The target is a DUF2769 domain-containing protein from Methanobrevibacter arboriphilus.

Target sequence: MTEIEFNIENLQKCQCPKCMVQDKSECAQKGFKMLPQIIEEMNKGNMPNPKEIPGIYCATGTTLCKDLNYDETCNCINCQIYFENKLNEKEPGQYYCQNGKTE

Starting binder, an 84-residue minibinder: QKKKKRKKLIRAFLQIINSILQIIIKIIKSASDKDLEAIAKIAFKILKFLEKILKKFGESPEVRYAKRQTKHVKRVVKRRLKKQ

This is the structural model for those sequences.
């Protein structure tokens, strides 16, 4: 079973903020603007609810946002987390924001 | 060492393919109704060429990713044409 750690290192590596699927989503972009503050709180030991954090969907599962554009290409192939955890060898293999994390 | 270098080269190539697909979507989305049919014809030629190249690369997980994305973009282009 592959478990992607929900931690500061992976949040900083995550390419979902740069993903065209997320680009025009007001919901996702609001959340990404809050990431620096969320990371600061995590450094203090204040762990957020992973489900409520935008991005890193390979670790947290499907997005709560409903305004993503799934016609856009998936950006996971450009992400270090994807290859470091051998997600290329597993399902769903792309669009974790829509499909959820690996079972 | 050779295996690791070849894997990196294949990943870079597939990332380039994904970038080409992204550009196709951008162009198809921004095309005027007047120009759409001509642009779509070019897009389909590029997409068919990419499918031929990817078929030669076999069935590795990275190639599977690119094949799925190419098929996805084909569906997006077809859908855009129908809305015209």
């Amino acid at each position: 079973m592959t478990e992607i750690e929900f931690n500061i290192e992976n949040l900083q590596k995550c390419q979902c903020p740069k993903c065209m699927v997320q680009d025009k989503s007001e919901c996702a972009q609001k959340g990404f603007k809050m990431l620096p503050q969320i990371i600061e709180e995590m450094n203090k030991g204040n762990m957020p609810n992973p489900k409520e954090i935008p991005g890193i969907y390979c670790a947290t599962g499907t997005t709560l946002c409903k305004d993503l554009n799934y016609d856009e290409t998936c950006n996971c192939i450009n992400c270090q987390i994807y290859f470091e955890n051998k997600l290329n060898e597993k399902e769903p293999g792309q669009y974790y924001c829509q499909n959820g994390k690996t079972e | 060492q050779k295996k690791k270098k070849r894997k990196k080269l294949i990943r870079a190539f597939l990332q380039i393919i994904n970038s080409i697909l992204q550009i196709i979507i951008k162009i198809i989305k921004s095309a005027s109704d007047k120009d759409l049919e001509a642009i779509a014809k070019i897009a389909f030629k590029i997409l068919k060429f990419l499918e031929k190249i990817l078929k030669k690369f076999g069935e590795s997980p990275e190639v599977r990713y690119a094949k799925r994305q190419t098929k996805h973009v084909k569906r997006v282009v077809k859908r855009r044409l129908k809305k015209q």

Everything here about structure or binding is an in silico prediction, taken from a model's own interface score and not from any experiment.

Problem: The starting design is the first template. Would you expect I25V, in the binder's helix 1, to destabilise the binder–target complex?

Solution: No, the complex is predicted to be more stable, and V25 joins the template. I25 packs against the target's E72, and V25 still does. Nearby, the binder's K29 trades a salt bridge with E72 for one with D71, and K26 now rests on M20. Perhaps the slightly smaller side chain suits this spot better.

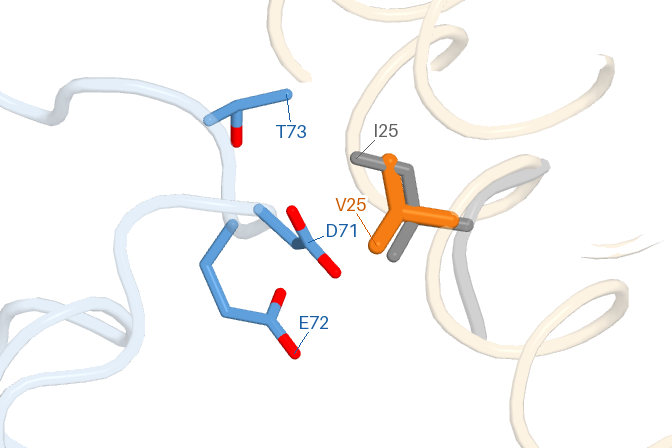
I25V beside target residues D71, E72 and T73, with the old side chain gray, the new one orange and the target blue. In every panel, a dashed line is a polar contact in that particular model; the text follows the consensus of the predictions, so the two can differ.

Problem: If it isn't too much trouble, could you say whether K29F in helix 1 and Y65R in helix 3, made together, are likely to hurt the interaction with the target?

Solution: Yes, they are predicted to hurt it badly, so the template stays as it was. K29 pairs with the target's D71, while Y65 hydrogen-bonds to the backbone of C74, C76 and I77 and packs among C74, I77, Y82 and Q94. The model cannot place the variant reliably. Phenylalanine has no charge to offer D71, and arginine gives up an aromatic ring, but the pair can't be separated.

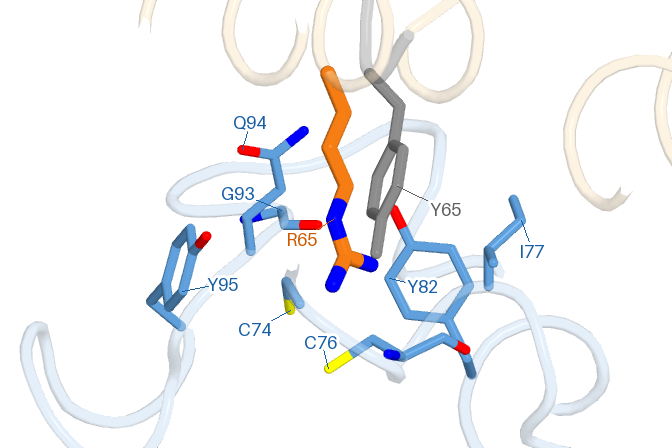
Y65R laid onto the earlier pose, near target residues C74, C76, I77, Y82, G93, Q94 and Y95.

Problem: Does the R11G variant, changed near the start of helix 1, represent an improvement in binding to the target?

Solution: No, a large predicted regression; R11 stays. In the template R11 lies against the target's F83. Glycine has no side chain to cover that ring, which may be why the model loses a dependable pose. This mutation was made alone, so the result belongs to it.

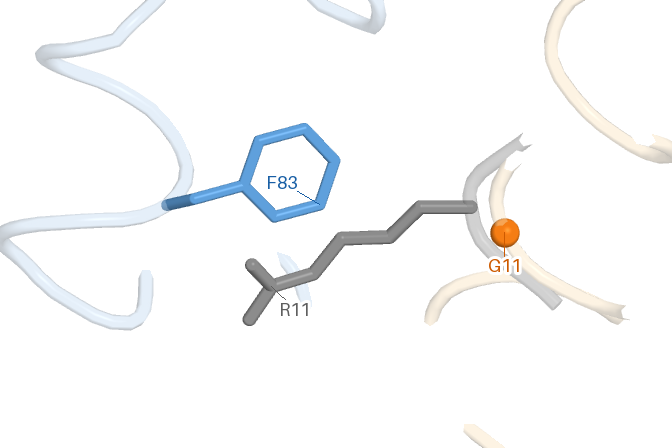
R11G laid onto the earlier pose, with target residue F83.

Problem: Could you kindly advise whether R11E and K26V in helix 1, with R68P and V73A in helix 3, weaken or strengthen the binder's grip on the target?

Solution: They weaken it severely, by the model's estimate, and none is kept. The template's R11 covers F83, K26 rests on M20, and R68 reaches E91, the backbone of P92, and Q94; V73 only grazes T73. No trustworthy pose remains. Proline cannot replace arginine's long, charged side chain, a plausible part of the loss, though four mutations share the blame.

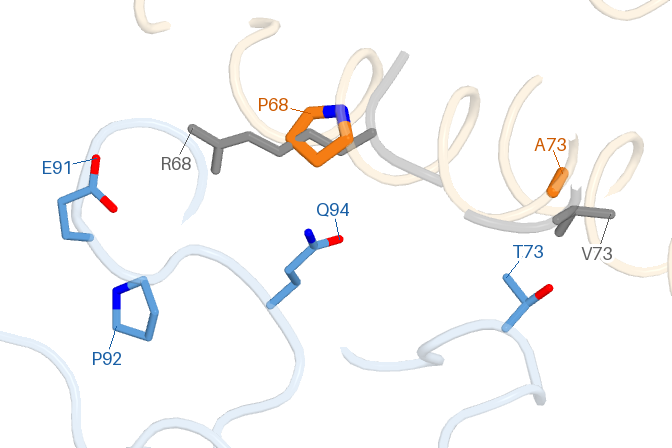
R68P and V73A near target residues T73, E91, P92 and Q94.

Problem: Would L14R in helix 1 and R68L in helix 3 be expected to destabilise the complex?

Solution: Yes, the complex is predicted to be strongly destabilised, and the template is unchanged. L14 sits at the edge of contact with the target's I77, while R68 bonds with E91 and the P92 backbone and packs on Q94. The modelled pose is unreliable. Leucine can't hydrogen-bond through its side chain, and R14 brings charge close to greasy I77; either could contribute.

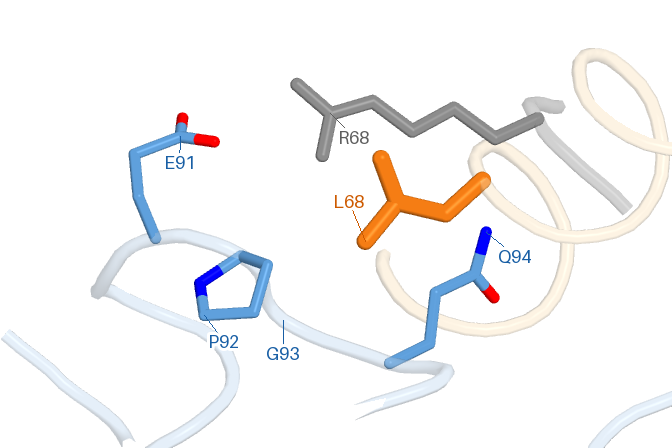
R68L near target residues E91, P92, G93 and Q94.

Problem: Could you let me know, if it's no trouble, whether K29H in helix 1 plus V76R in helix 3 is likely to hurt the interaction?

Solution: Yes, it is expected to hurt it a great deal; both mutations are dropped. K29 forms a salt bridge with the target's D71, and V76 packs on that same residue. Histidine is usually less charged than lysine, so the pairing may weaken. Yet R76 would bring a positive charge towards D71, which looks helpful on paper, so the contacts don't fully explain the failure.

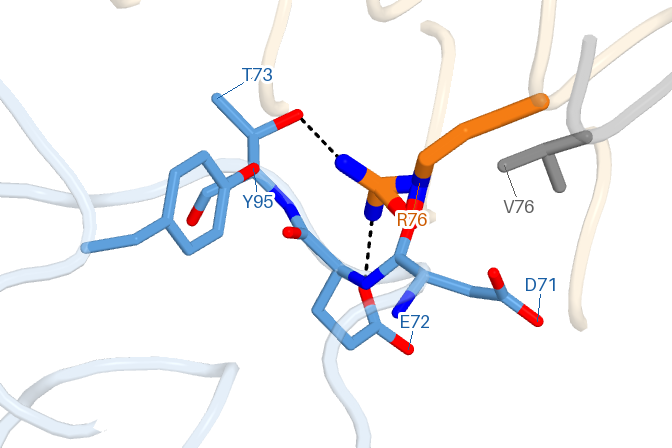
V76R near target residues D71, E72, T73 and Y95.

Problem: Does a variant with four helix 1 mutations, R11A, L21F, K26E and K29Q, represent an improvement in binding?

Solution: No, the prediction is a steep regression, and the template carries on. R11 covers F83, K26 touches M20, K29 pairs with D71, and L21 is only marginally near T73. The set removes three positive charges and adds a negative one at position 26, which probably sits poorly beside the target's acidic D71 and E72. The model gives no pose clear enough to say which change matters most.

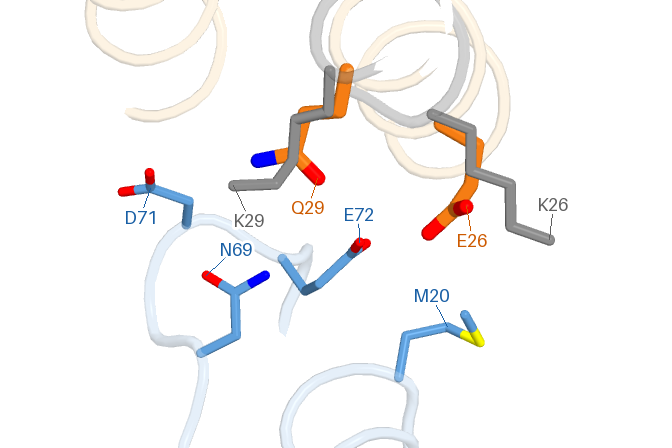
K29Q and K26E near target residues M20, N69, D71 and E72.

Problem: Does K26R, a single mutation in helix 1, weaken or strengthen this binder's grip on the target?

Solution: Neither; the predicted grip is essentially unchanged, and K26 stays in the template. K26 packs on the target's M20, whereas R26 forms salt bridges with D23 and E72 and lies against E72. Since the positive charge is kept, a similar result is reasonable, though the contacts don't show why the extra salt bridges bring no gain.

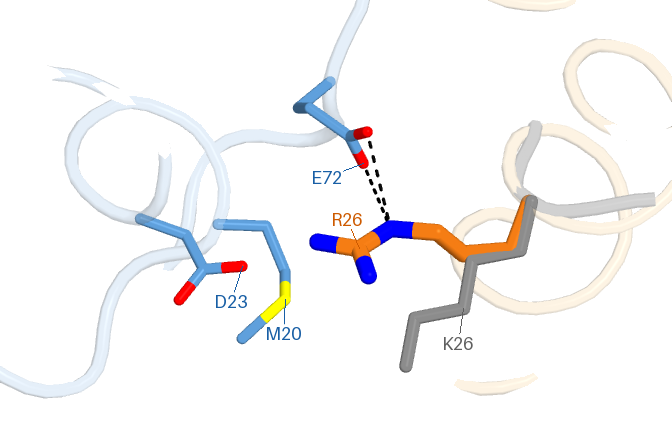
K26R near target residues M20, D23 and E72.

Problem: Would you expect R11L, L14M and N18M in helix 1, together with V76H in helix 3, to destabilise the complex?

Solution: Yes, by a wide margin in the model, so the template holds. R11 packs on F83, N18 hydrogen-bonds to the backbone of C74 and packs on I77, V76 touches D71, and L14 is marginal. The variant gets no dependable pose. Methionine can't replace asparagine's hydrogen bond, a likely cost, but the round doesn't isolate it.

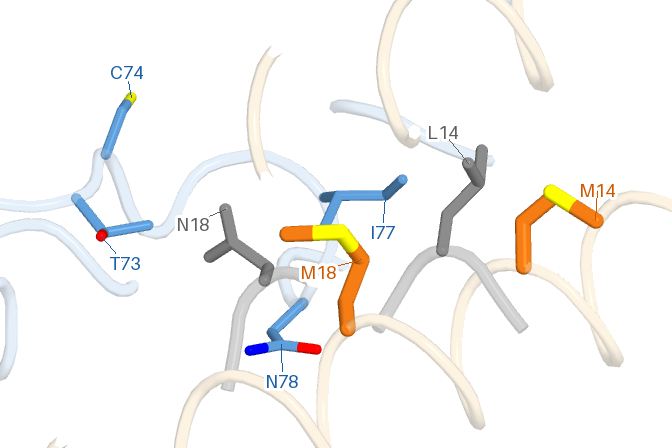
N18M and L14M near target residues T73, C74, I77 and N78.

Problem: May I ask whether R11Q and Q15L, both in helix 1, are likely to hurt the interaction with the target?

Solution: Yes, the predicted harm is large, and neither is adopted. R11 packs on F83; Q15 packs on I77 and hydrogen-bonds to its backbone. Leucine could still offer I77 a greasy surface but not the hydrogen bond, which may matter here. With both positions changed and the pose uncertain, the blame stays shared.

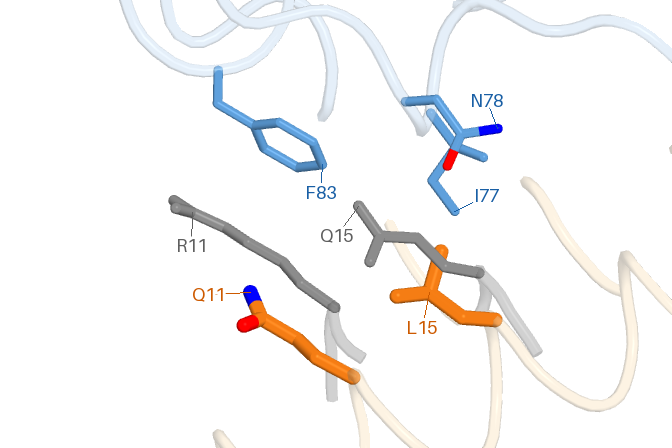
Q15L and R11Q near target residues I77, N78 and F83.

Problem: Does N18Y, made alone in helix 1, represent an improvement in binding?

Solution: No, it is a large regression by prediction, and N18 remains. Y18 still packs on the target's I77 but loses the hydrogen bond to the backbone of C74. Its neighbours move too: Q15 swaps its I77 contacts for a hydrogen bond to N78, and Q22 leaves M20. Tyrosine is much bulkier than asparagine, so it may be crowding this stretch.

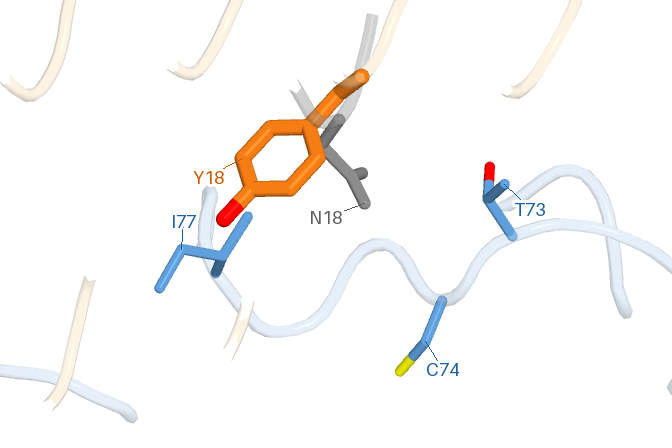
N18Y near target residues T73, C74 and I77.

Problem: Do K7H, R11M, Q22I and V25K, all in helix 1, weaken or strengthen the binder's grip?

Solution: They are predicted to weaken it drastically, and all are set aside. R11 covers F83, Q22 packs on M20 and V25 on E72, while K7 has no lasting contact. K25 might be expected to attract E72, yet the set fails without a credible pose. The contacts alone don't reveal which mutation is at fault.

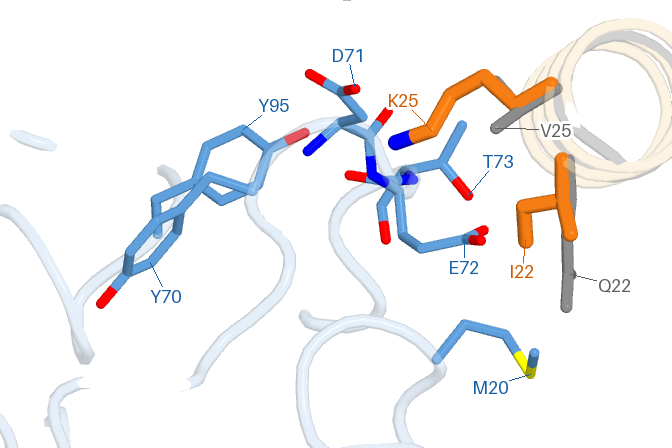
V25K and Q22I laid onto the earlier pose, near target residues M20, Y70, D71, E72, T73 and Y95.

Problem: Would E62D and Y65F, both in helix 3, be expected to destabilise the binder–target complex?

Solution: No, the complex is predicted to be more stable, and both mutations enter the template. D62 keeps the hydrogen bond to the target's N88. F65 gives up the tyrosine's hydrogen bonds to the C74, C76 and I77 backbone but still packs on those residues, Y82 and Q94. Perhaps the aromatic ring matters more here than the hydroxyl, though the two changes were made together.

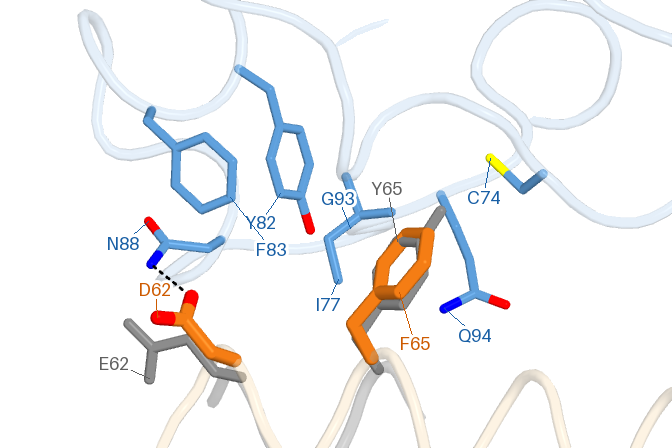
Y65F and E62D near target residues C74, I77, Y82, F83, N88, G93 and Q94.

Problem: Could you tell me whether L21F in helix 1 with F65N in helix 3 is likely to hurt the interaction?

Solution: Yes, it is predicted to be clearly harmful, so L21 and F65 stay. F21 packs on the target's T73, which L21 only approaches. N65 gains hydrogen bonds to Y82 and the N88 backbone but loses the packing on C74, C76, I77, Y82 and Q94. A small polar group probably can't replace the aromatic surface, although L21F changed at the same time.

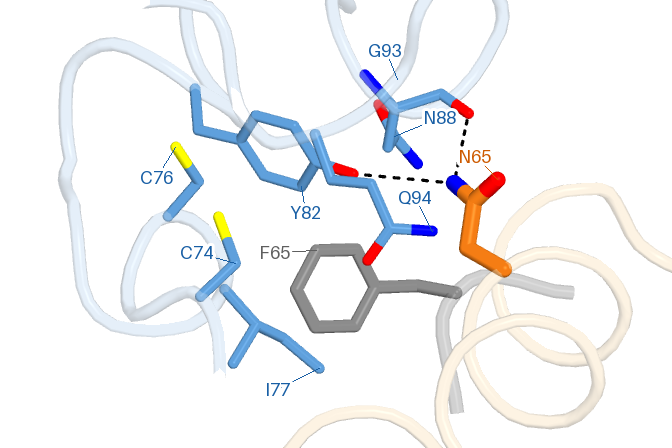
F65N near target residues C74, C76, I77, Y82, N88, G93 and Q94.

Problem: Does the variant with L21H in helix 1 and Q69N, H72V and V73Q in helix 3 represent an improvement in binding?

Solution: No, a large predicted regression, and nothing is carried forward. H72 hydrogen-bonds to Y95 and to the backbone of Y70 and D71; V72 cannot, and packs on E72 and T73 instead. The shorter N69 keeps its bonds to Q94 and the C74 backbone but loses Y95. The whole pose shifts, costing Q15 and N18 their bonds as well. Losing polar reach is a likely factor, shared among four mutations.

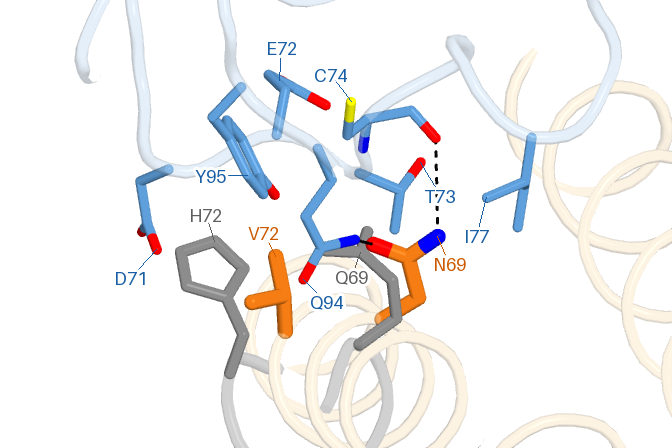
Q69N and H72V near target residues D71, E72, T73, C74, I77, Q94 and Y95.

Problem: Does adding Q1P, in the loop at the binder's start, and K67L, in helix 3, weaken or strengthen the grip?

Solution: Neither, the model suggests; the grip is about the same and the template is kept. Neither position has a lasting contact with the target before or after, which fits the flat result. Only small changes appear elsewhere: K26 regains M20, and R64 loses a hydrogen bond to the N88 backbone.

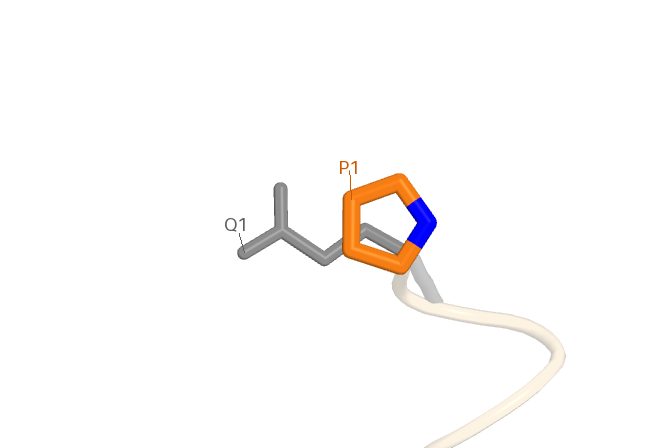
Q1P, with no target residue close enough to be drawn.

Problem: Would you expect L14A in helix 1, with V63A, K67L and K78R in helix 3, to destabilise the complex?

Solution: No, it is predicted to be stabilised, and all four mutations join the template. A14 stays marginal to I77, and the other three positions don't touch the target. R68 swaps its salt bridge with E91 for a hydrogen bond to Q94, and P61 lets go of E89. These contacts don't explain the gain, and no single mutation can claim it.

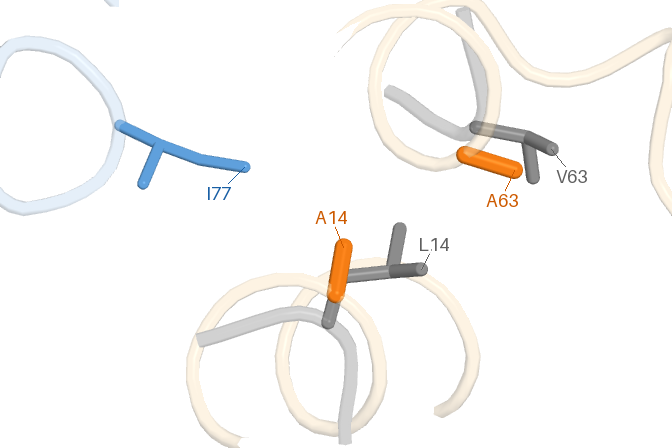
L14A and V63A, with target residue I77.

This template is the overall best, predicted to bind far better than the starting design: QKKKKRKKLIRAFAQIINSILQIIVKIIKSASDKDLEAIAKIAFKILKFLEKILKKFGESPDARFALRQTKHVKRVVRRRLKKQ

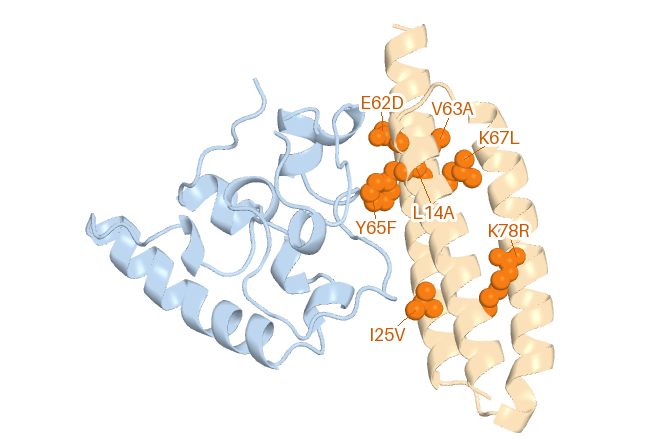
The whole final complex, with the target pale blue, the binder pale orange and the side chains that differ from the start shown as orange spheres.

So what does this target want from a binder? The predictions favor two helices sharing the work. On helix 1, they favor keeping R11 over F83, since glycine alone is costly there and every other replacement sits in a failing set. N18 is best left as a compact polar residue that bonds to the C74 backbone; Q15, beside I77, probably deserves the same care. Near acidic D71 and E72, a small greasy V25 and a positive K29 look favorable, while K26 tolerates arginine.

On helix 3, position 65 appears to want an aromatic ring, with phenylalanine a good choice. D62 suits N88, R68 suits Q94, and Q69 and H72 supply polar contacts to the C74–Y95 region and the Y70–D71 backbone. V76 and R79 both meet D71, and replacing V76 has appeared only in failing sets. The predictions advise against stripping positive charge near D71, putting small polar groups at 65, or adding bulk at 18. Positions away from the target, such as 67, look freer to change, though their effects are harder to read from contacts.